The target is a PqqD family protein from Bacillota; the sequence used may represent a single domain of it.

Target sequence: MMDSGNIRKNPKLITRITDGEAVIMHPDLGKVLSLNEVGSFIWEMADGSRNREQLLDAVCSEFDVDREQAAGDLDEFLDTLREKDLLED

The binder was a nanobody of 114 residues, numbered sequentially along the chain rather than by an antibody scheme.

Starting binder sequence: QVQLVESGGGLVQAEGSLRLSCLVSGDVKSLGDMGWYRQAPGKQREFVARIDSSGKETYADSVRGRFTISKDNSKKTLYLQMGSLQPEDTAVYYCRLSTLIYYWGQGTQVTVSS

Computed backbone of the complex, before any changes:
Amino acid sequence: MMDSGNIRKNPKLITRITDGEAVIMHPDLGKVLSLNEVGSFIWEMADGSRNREQLLDAVCSEFDVDREQAAGDLDEFLDTLREKDLLED
Amino acid sequence: QVQLVESGGGLVQAEGSLRLSCLVSGDVKSLGDMGWYRQAPGKQREFVARIDSSGKETYADSVRGRFTISKDNSKKTLYLQMGSLQPEDTAVYYCRLSTLIYYWGQGTQVTVSS
């Protein structure tokens, strides 16, 4: 039974937040990515309880952004997270 | 896989001019919010100039009136025109693309001799 729609950050990673901007750290490799405020918000919300559409809804509710633009940005972001093994399978 | 590659750095005499370029490669639909930062030996990286998605330009006080930022979306390239260069402008100059992720280039060395 797979929860293929929900998005969860890799539990091995550590997040450090300064002024609303997250740095994703690997305990052995150090700094992996730096995120802006919107990216940090998505990263915090990626706890396994939300799928892509729910993350998009959260972004559009929290920030004054065009939904179509936000959808494209979210898709690129999630692709990057997957490429770098930053999400749990 | 987004990559930023700076070029155009080099050695220039004081009061000279130099134009830096930053080519963005990878699957990027628009250049969006981009900027230039610099780091001199022994110092922290500092802001130089930014151009946002609406085309609004912002400059550090130390370079205002001497440097001009611009971008060409069709060439996926960000530029920094640097004029009236001083020895204090000597640094490694870095290009940044800000999406949800901050992407950085490897930097290009600018050295201003007196």
């Amino acid at each position: 039974m797979m929860d293929s729609g929900n998005i969860r950050k890799n539990p091995k990673l550590i997040t450090r937040i300064t002024d609303g901007e997250a740095v994703i750290m690997h305990p052995d490799l150090g700094k992996v990515l730096s995120l802006n405020e919107v990216g940090s918000f998505i990263w915090e919300m990626a706890d396994g309880s939300r799928n892509r559409e729910q993350l998009l809804d959260a972004v559009c509710s929290e920030f004054d952004v065009d939904r179509e633009q936000a959808a494209g940005d979210l898709d690129e972001f999630l692709d990057t997270l997957r490429e770098k093994d930053l999400l749990e399978d | 896989q987004v990559q930023l590659v700076e070029s155009g750095g080099g050695l220039v005499q004081a009061e000279g001019s130099l134009r830096l370029s930053c080519l963005v490669s990878g699957d990027v639909k628009s250049l969006g919010d981009m900027g230039w930062y610099r780091q001199a030996p022994g110092k922290q990286r500092e802001f130089v100039a930014r151009i946002d998605s609406s085309g609004k330009e912002t400059y550090a006080d130390s370079v205002r009136g001497r440097f001009t930022i611009s971008k060409d979306n069709s060439k996926k390239t960000l530029y920094l025109q640097m004029g009236s260069l001083q020895p204090e402008d000597t640094a490694v100059y870095y290009c940044r693309l800000s999406t949800l992720i901050y992407y950085w280039g490897q930097g290009t060395q600018v050295t201003v001799s007196s």

All structures and changes in binding described here came from prediction, not experiment.

The site comprised a strand edge (L33 to L35), the adjoining loop residue N36, nearby E21, and a largely hydrophobic helical surface bordered by acidic residues. The starting binder reached it through CDR3, whose L100 and Y102 formed backbone hydrogen bonds with target N36 and S34, respectively. Each variant was made from, and compared with, the best design to that point, termed the parent.

## Variant 1

Substituting I to W at position 101 left a much weaker predicted binder. In the parent, this CDR3 isoleucine rested against target L33, F77 and T80. The variant could not be placed reliably on the target, so its contacts are unknown, but the indole may have been too large for this space.

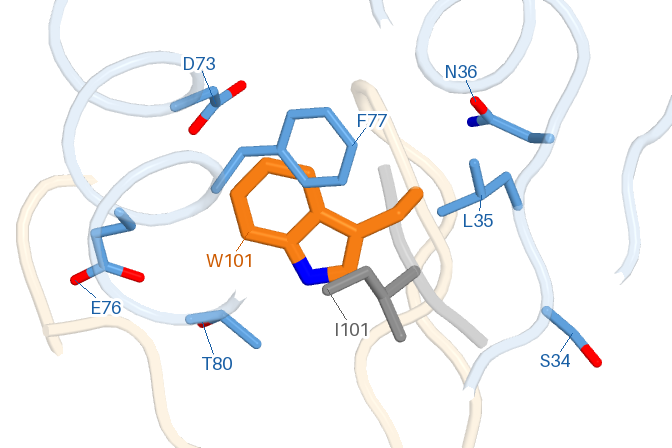
I to W at position 101 near target L35, F77 and T80, with the old side chain in gray, the new one in orange and target residues in blue. These views use one predicted model apiece and draw its polar contacts as dashes; the description keeps to bonds found in a majority of the models.

## Variant 2

L to P at position 100 and Y to W at position 102 yielded a far looser predicted binder. No dependable binding geometry emerged. Proline lacks an amide hydrogen and could have disrupted the backbone bond to target N36, while tryptophan lacks the hydroxyl suited to target E21. Their effects were not separated.

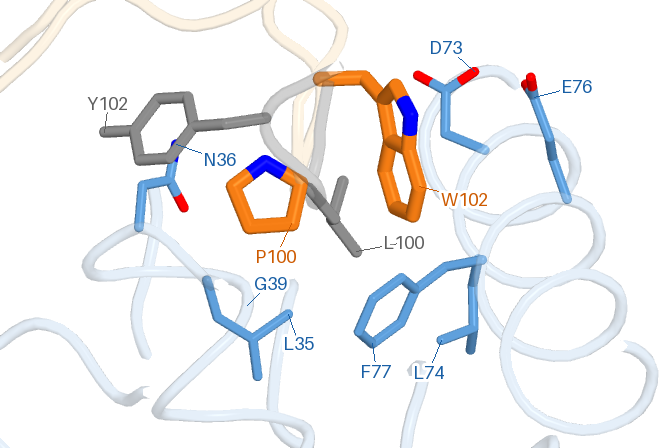
L to P at position 100 and Y to W at position 102, with target L35, N36, D73 and F77.

## Variant 3

Introducing D to E at position 27 and T to S at position 99 left predicted affinity essentially unchanged. Binder D27, in CDR1, had only grazed target E76, and glutamate made no consistent contact. S99 retained the backbone hydrogen bond to target N36, an interaction that does not require the threonine methyl group.

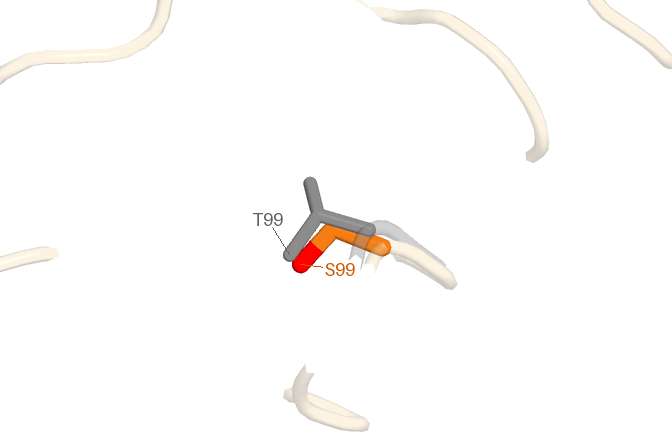
T to S at position 99, with no target residue near enough to be drawn.

## Variant 4

With K to Y at position 29 and Y to E at position 102, the complex was predicted to be less stable. Its arrangement was uncertain. The pair removed a CDR1 positive charge at the fringe of target E76 and put a carboxylate where tyrosine had bonded to target E21. Either change could have been unfavorable on this acidic surface.

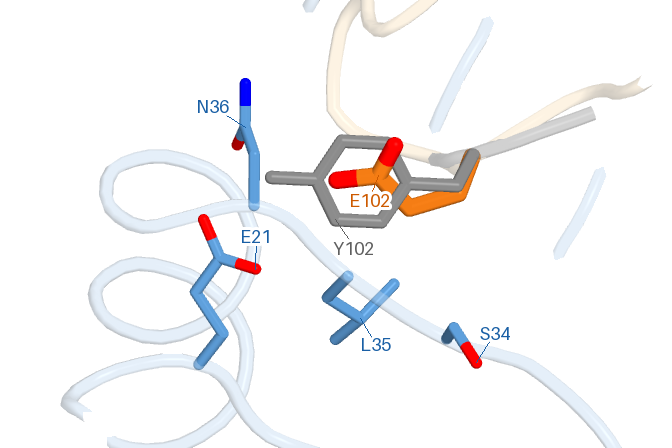
Y to E at position 102, with target E21, S34, L35 and N36.

## Variant 5

Relative to the parent, I to E at position 101 with Y to I at position 103 was predicted to bind worse. The binder's placement was again unreliable. A charge against hydrophobic target L33 and F77 would be costly to bury, although the loss of binder Y103, which had brushed target T80, may also have mattered.

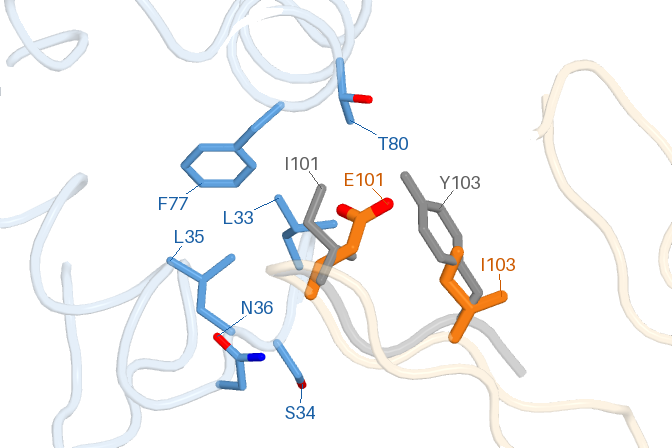
I to E at position 101 and Y to I at position 103, with target L33, F77 and T80.

## Variant 6

Following S to N at position 98, the complex showed improved predicted binding. The CDR3 serine had scarcely reached target N36, whereas the longer asparagine formed a hydrogen bond with it. Amides can both donate and accept such bonds, which plausibly suited the two residues to each other. This variant became the parent.

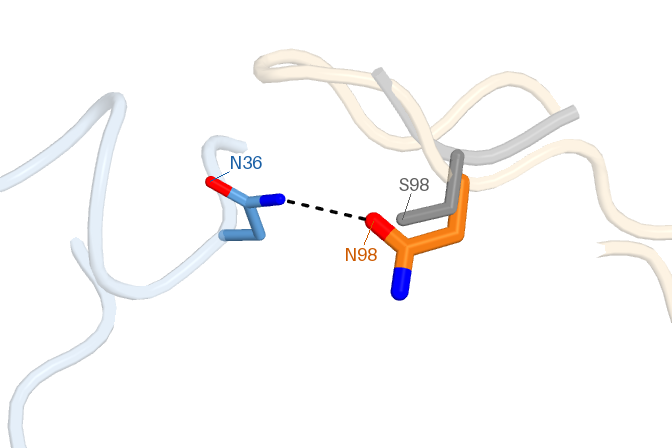
S to N at position 98, with target N36.

## Variant 7

Substituting Y to L at position 102 left an about equally good binder in the prediction. Leucine lost the contact with target E21, including the hydrogen bond, but preserved the backbone bond to S34 and the packing along S34, L35 and N36. The E21 bond therefore appeared dispensable here. The parent, with Y102, was retained.

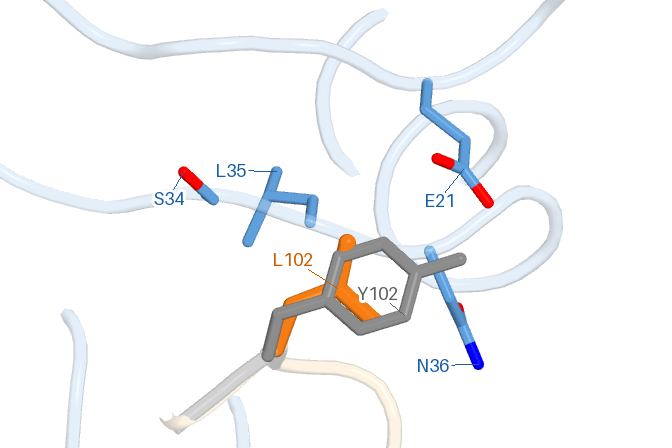
Y to L at position 102, with target E21, S34, L35 and N36.

## Variant 8

K to R at position 29 and L to Y at position 100 yielded a tighter predicted binder. Lysine had only skimmed target E76; arginine lay against G72 and E76, formed a salt bridge with D73 and made a backbone hydrogen bond with E76. Binder Y100 kept the backbone bond to N36 and the contacts with V38, G39, D73 and F77, and also reached I42, which leucine had not contacted in this parent. Charge pairing and fuller packing may both have helped, and both substitutions were carried forward.

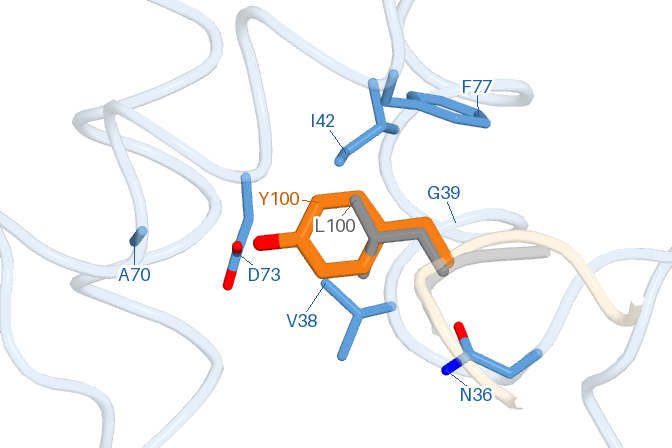
L to Y at position 100, with target N36, V38, G39, I42, D73 and F77.

## Variant 9

Introducing Y to S at position 103 sharply decreased predicted affinity. The tyrosine's marginal contact with target T80 disappeared, and the hydrogen bond between binder N98 and target N36 gave way to one involving the backbone. These small changes did not readily explain so large a loss; the ring may have supported the shape of CDR3.

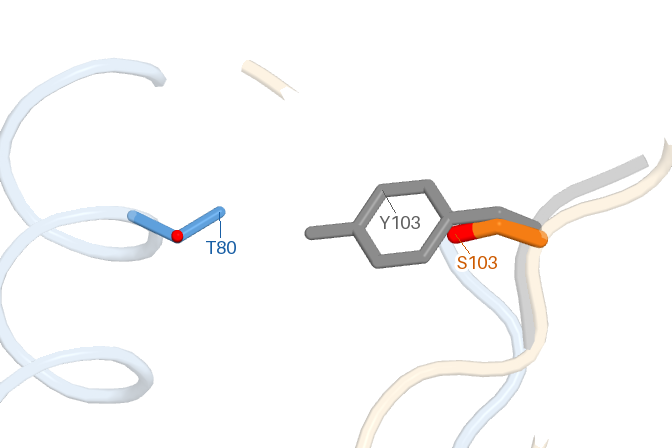
Y to S at position 103, with target T80.

## Variant 10

With N to Y at position 98 and Y to F at position 102, the complex was predicted to be far less stable. No trustworthy arrangement was obtained. Because leucine had been tolerated at 102 in an earlier parent, loss of the hydroxyl seemed the less likely cause. A bulky ring replacing the amide bonded to target N36 was more suspect, but was not tested alone.

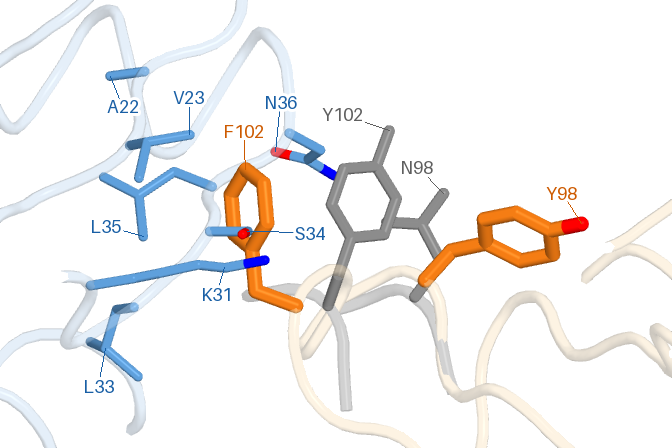
N to Y at position 98 and Y to F at position 102, overlaid on the parent's binding position, with target L33, S34, L35 and N36.

## Variant 11

Compared with the parent, S to D at position 30 with S to R at position 53 was predicted to bind better. Neither serine had engaged the target consistently, nor did the new CDR1 aspartate. R53, in CDR2, lay against target Q69 and joined binder R29 in pairing with D73. Binder N98 also settled against N36, while T99 lost its backbone bond to that residue. The new salt bridge was a plausible source of the gain, although an indirect role for D30 was not excluded. Both substitutions entered the parent.

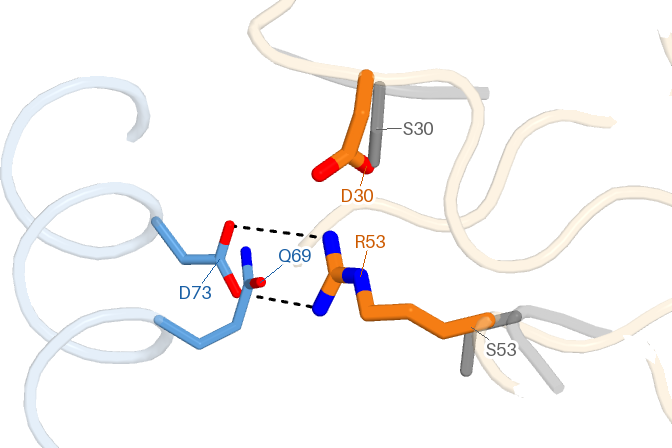
S to R at position 53 and S to D at position 30, with target Q69 and D73.

## Variant 12

Following R to D at position 29, the complex showed severely impaired predicted binding. The salt bridge to target D73 and the contacts with G72 and E76 were all lost. Aspartate is much shorter than arginine and was probably also repelled by D73 and E76, consistent with a preference for a long, positive side chain here.

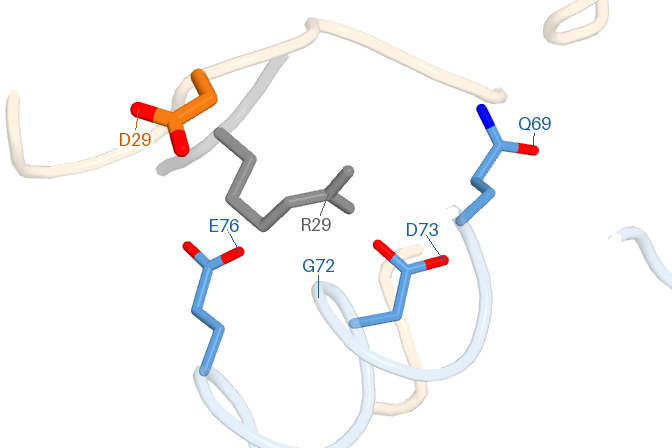
R to D at position 29, with target Q69, G72, D73 and E76.

## Variant 13

Substituting I to L at position 101 left a much weaker predicted binder. Leucine touched the same target residues as isoleucine (L33, L35, F77 and T80), and binder Y100 even gained contact with L74 and a hydrogen bond to the A70 backbone. The contacts thus did not account for the loss. Isoleucine's β-branched shape may fit better or favor an extended backbone beside the target strand.

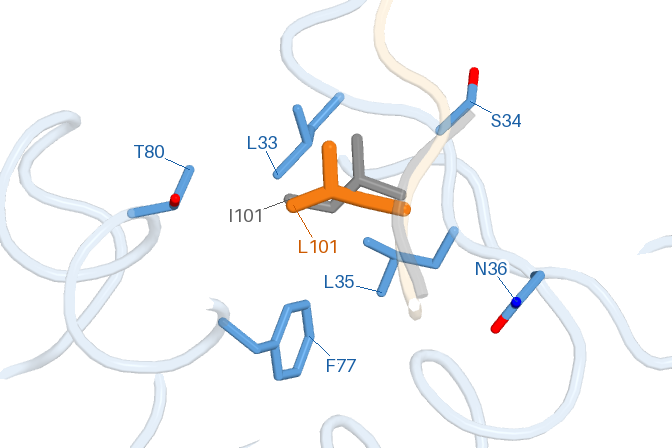
I to L at position 101, with target L33, L35, F77 and T80.

## Variant 14

T to G at position 99 yielded a predicted binder roughly equivalent to the parent. Threonine had made only glancing contact with target E76. Glycine restored the backbone bond to target N36, but binder N98 lost both its bond and its packing there, so the changes may have offset each other. T99 was retained.

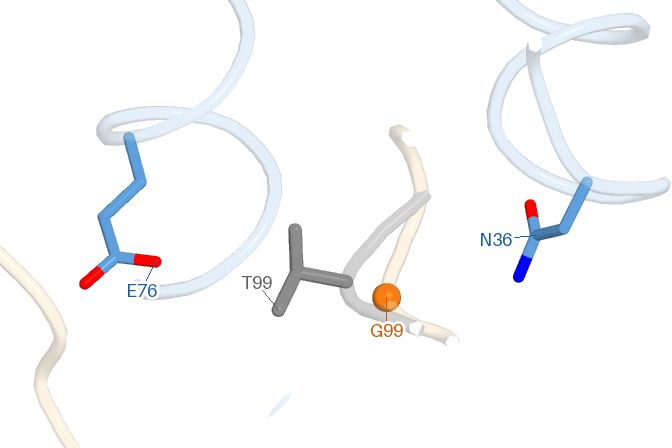
T to G at position 99, with target N36 and E76.

## Variant 15

Introducing Y to R at position 100 and Y to L at position 102 greatly decreased predicted affinity. R100 gained a salt bridge with target D73 but lost I42, and L102 again gave up E21. Both kept their backbone bonds, and binder T99 regained its bond to N36. The earlier tolerance of L102 cast suspicion on the arginine, which placed a charge on a mostly hydrophobic surface, near an aspartate already paired with binder R29 and R53 in the parent.

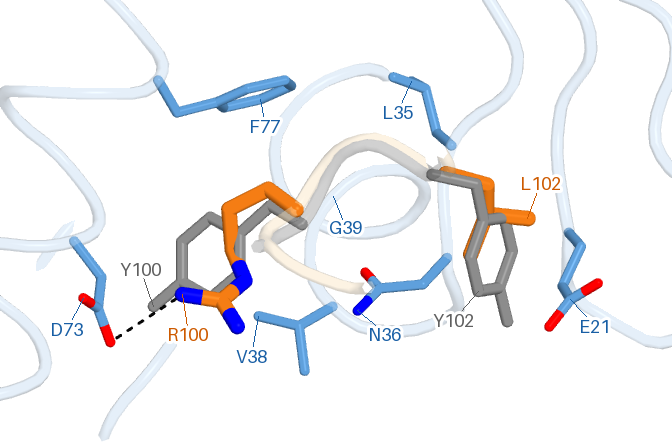
Y to R at position 100 and Y to L at position 102, with target E21, N36, V38, D73 and F77.

## Variant 16

With R to G at position 29 and Y to P at position 100, the complex was predicted to be much less stable. The binder could not be positioned with confidence. Glycine removed the side chain that had paired with target D73, while proline removed the aromatic ring and probably compromised backbone bonding to N36. Either could have sufficed.

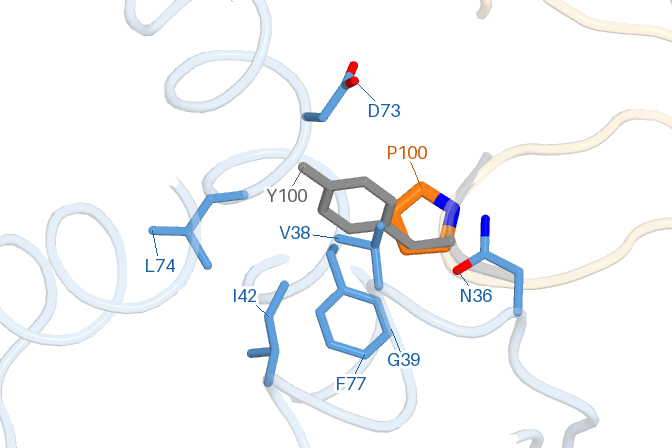
Y to P at position 100, with target N36, V38, I42, D73 and F77.

## Variant 17

Against the parent, R to V at position 29 with I to L at position 101 was predicted to bind far worse. Valine lost the salt bridge to target D73 and kept only a faint contact with E76, while leucine no longer reached T80. Binder Y100 gained contacts with A70 and L74, and T99 bonded to N36, without rescuing the variant. Since L101 alone had caused a large loss, the valine's share was unclear.

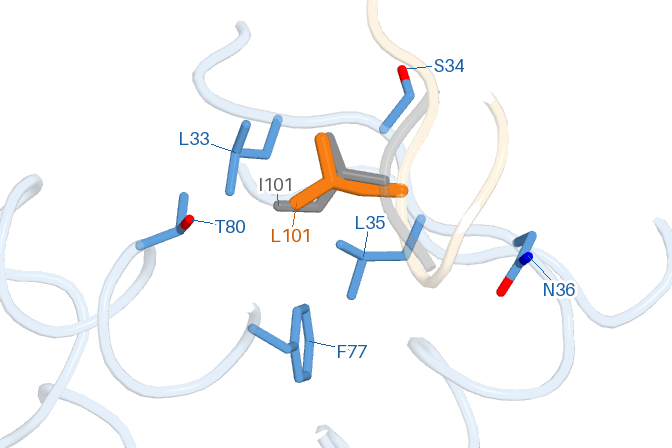
I to L at position 101, with target L33, L35, F77 and T80.

## Variant 18

Following N to T at position 98 and Y to N at position 102, the complex showed impaired predicted binding. T98 still bonded to target N36 but no longer packed against it. N102 kept the bonds to E21 and the S34 backbone and added others to S34 and the L35 backbone, but lost packing against E21. Binder R96 gained a salt bridge with E21, and Y100 reached L74. The added polar contacts may not have repaid the cost of shedding water and the reduced packing.

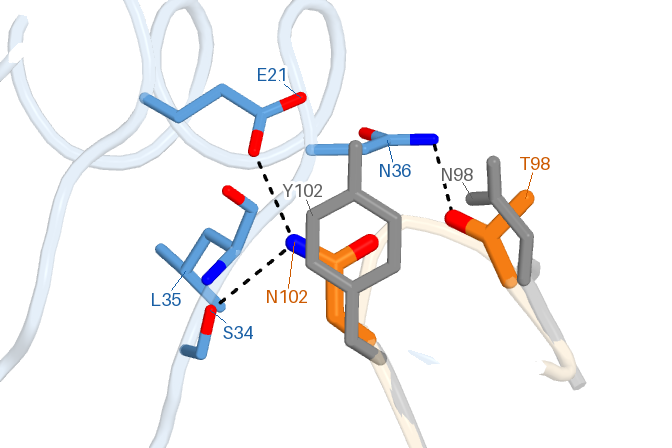
N to T at position 98 and Y to N at position 102, with target E21, S34, L35 and N36.

## Final design and target preferences

The best design was variant 11, which carried K to R at position 29, S to D at position 30, S to R at position 53, S to N at position 98 and L to Y at position 100. It was predicted to bind far better than the starting nanobody, with a confidently modelled interface.

Final binder sequence: QVQLVESGGGLVQAEGSLRLSCLVSGDVRDLGDMGWYRQAPGKQREFVARIDRSGKETYADSVRGRFTISKDNSKKTLYLQMGSLQPEDTAVYYCRLNTYIYYWGQGTQVTVSS

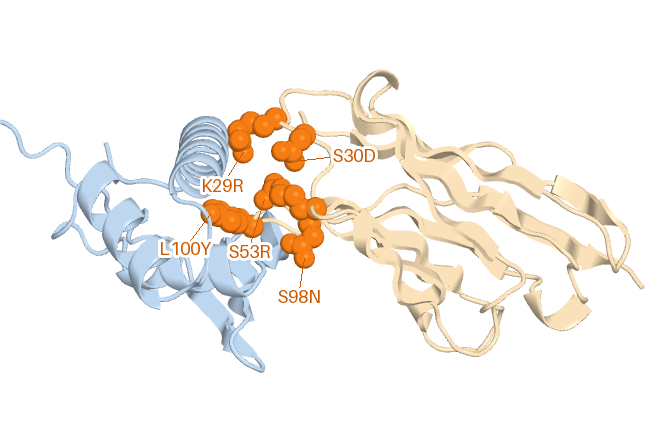
The final complex, with the target in pale blue, the binder in pale orange and side chains that differ from the start as orange spheres.

The predictions favored a CDR3 held by backbone bonds from positions 100 and 102 to target N36 and S34. They favored asparagine at 98 beside N36, a large, uncharged side chain such as tyrosine at 100 over V38, I42 and F77, and specifically isoleucine at 101 against L33, L35, F77 and T80. Position 102 accepted tyrosine or, in an earlier parent, leucine, whereas 99 tolerated small residues. Tyrosine at 103 was best kept despite its slight contact. Beyond CDR3, the best design placed arginines at 29 and 53 against the acidic helix bearing D73, although each was introduced alongside another substitution.

The predictions disfavored aspartate at 29, tryptophan or even leucine at 101, and serine at 103. On the weaker evidence of paired substitutions, they also argued against proline or arginine at 100, tyrosine at 98, and glutamate at 101 or 102. Extra hydrogen bonds or salt bridges did not by themselves ensure better predicted binding.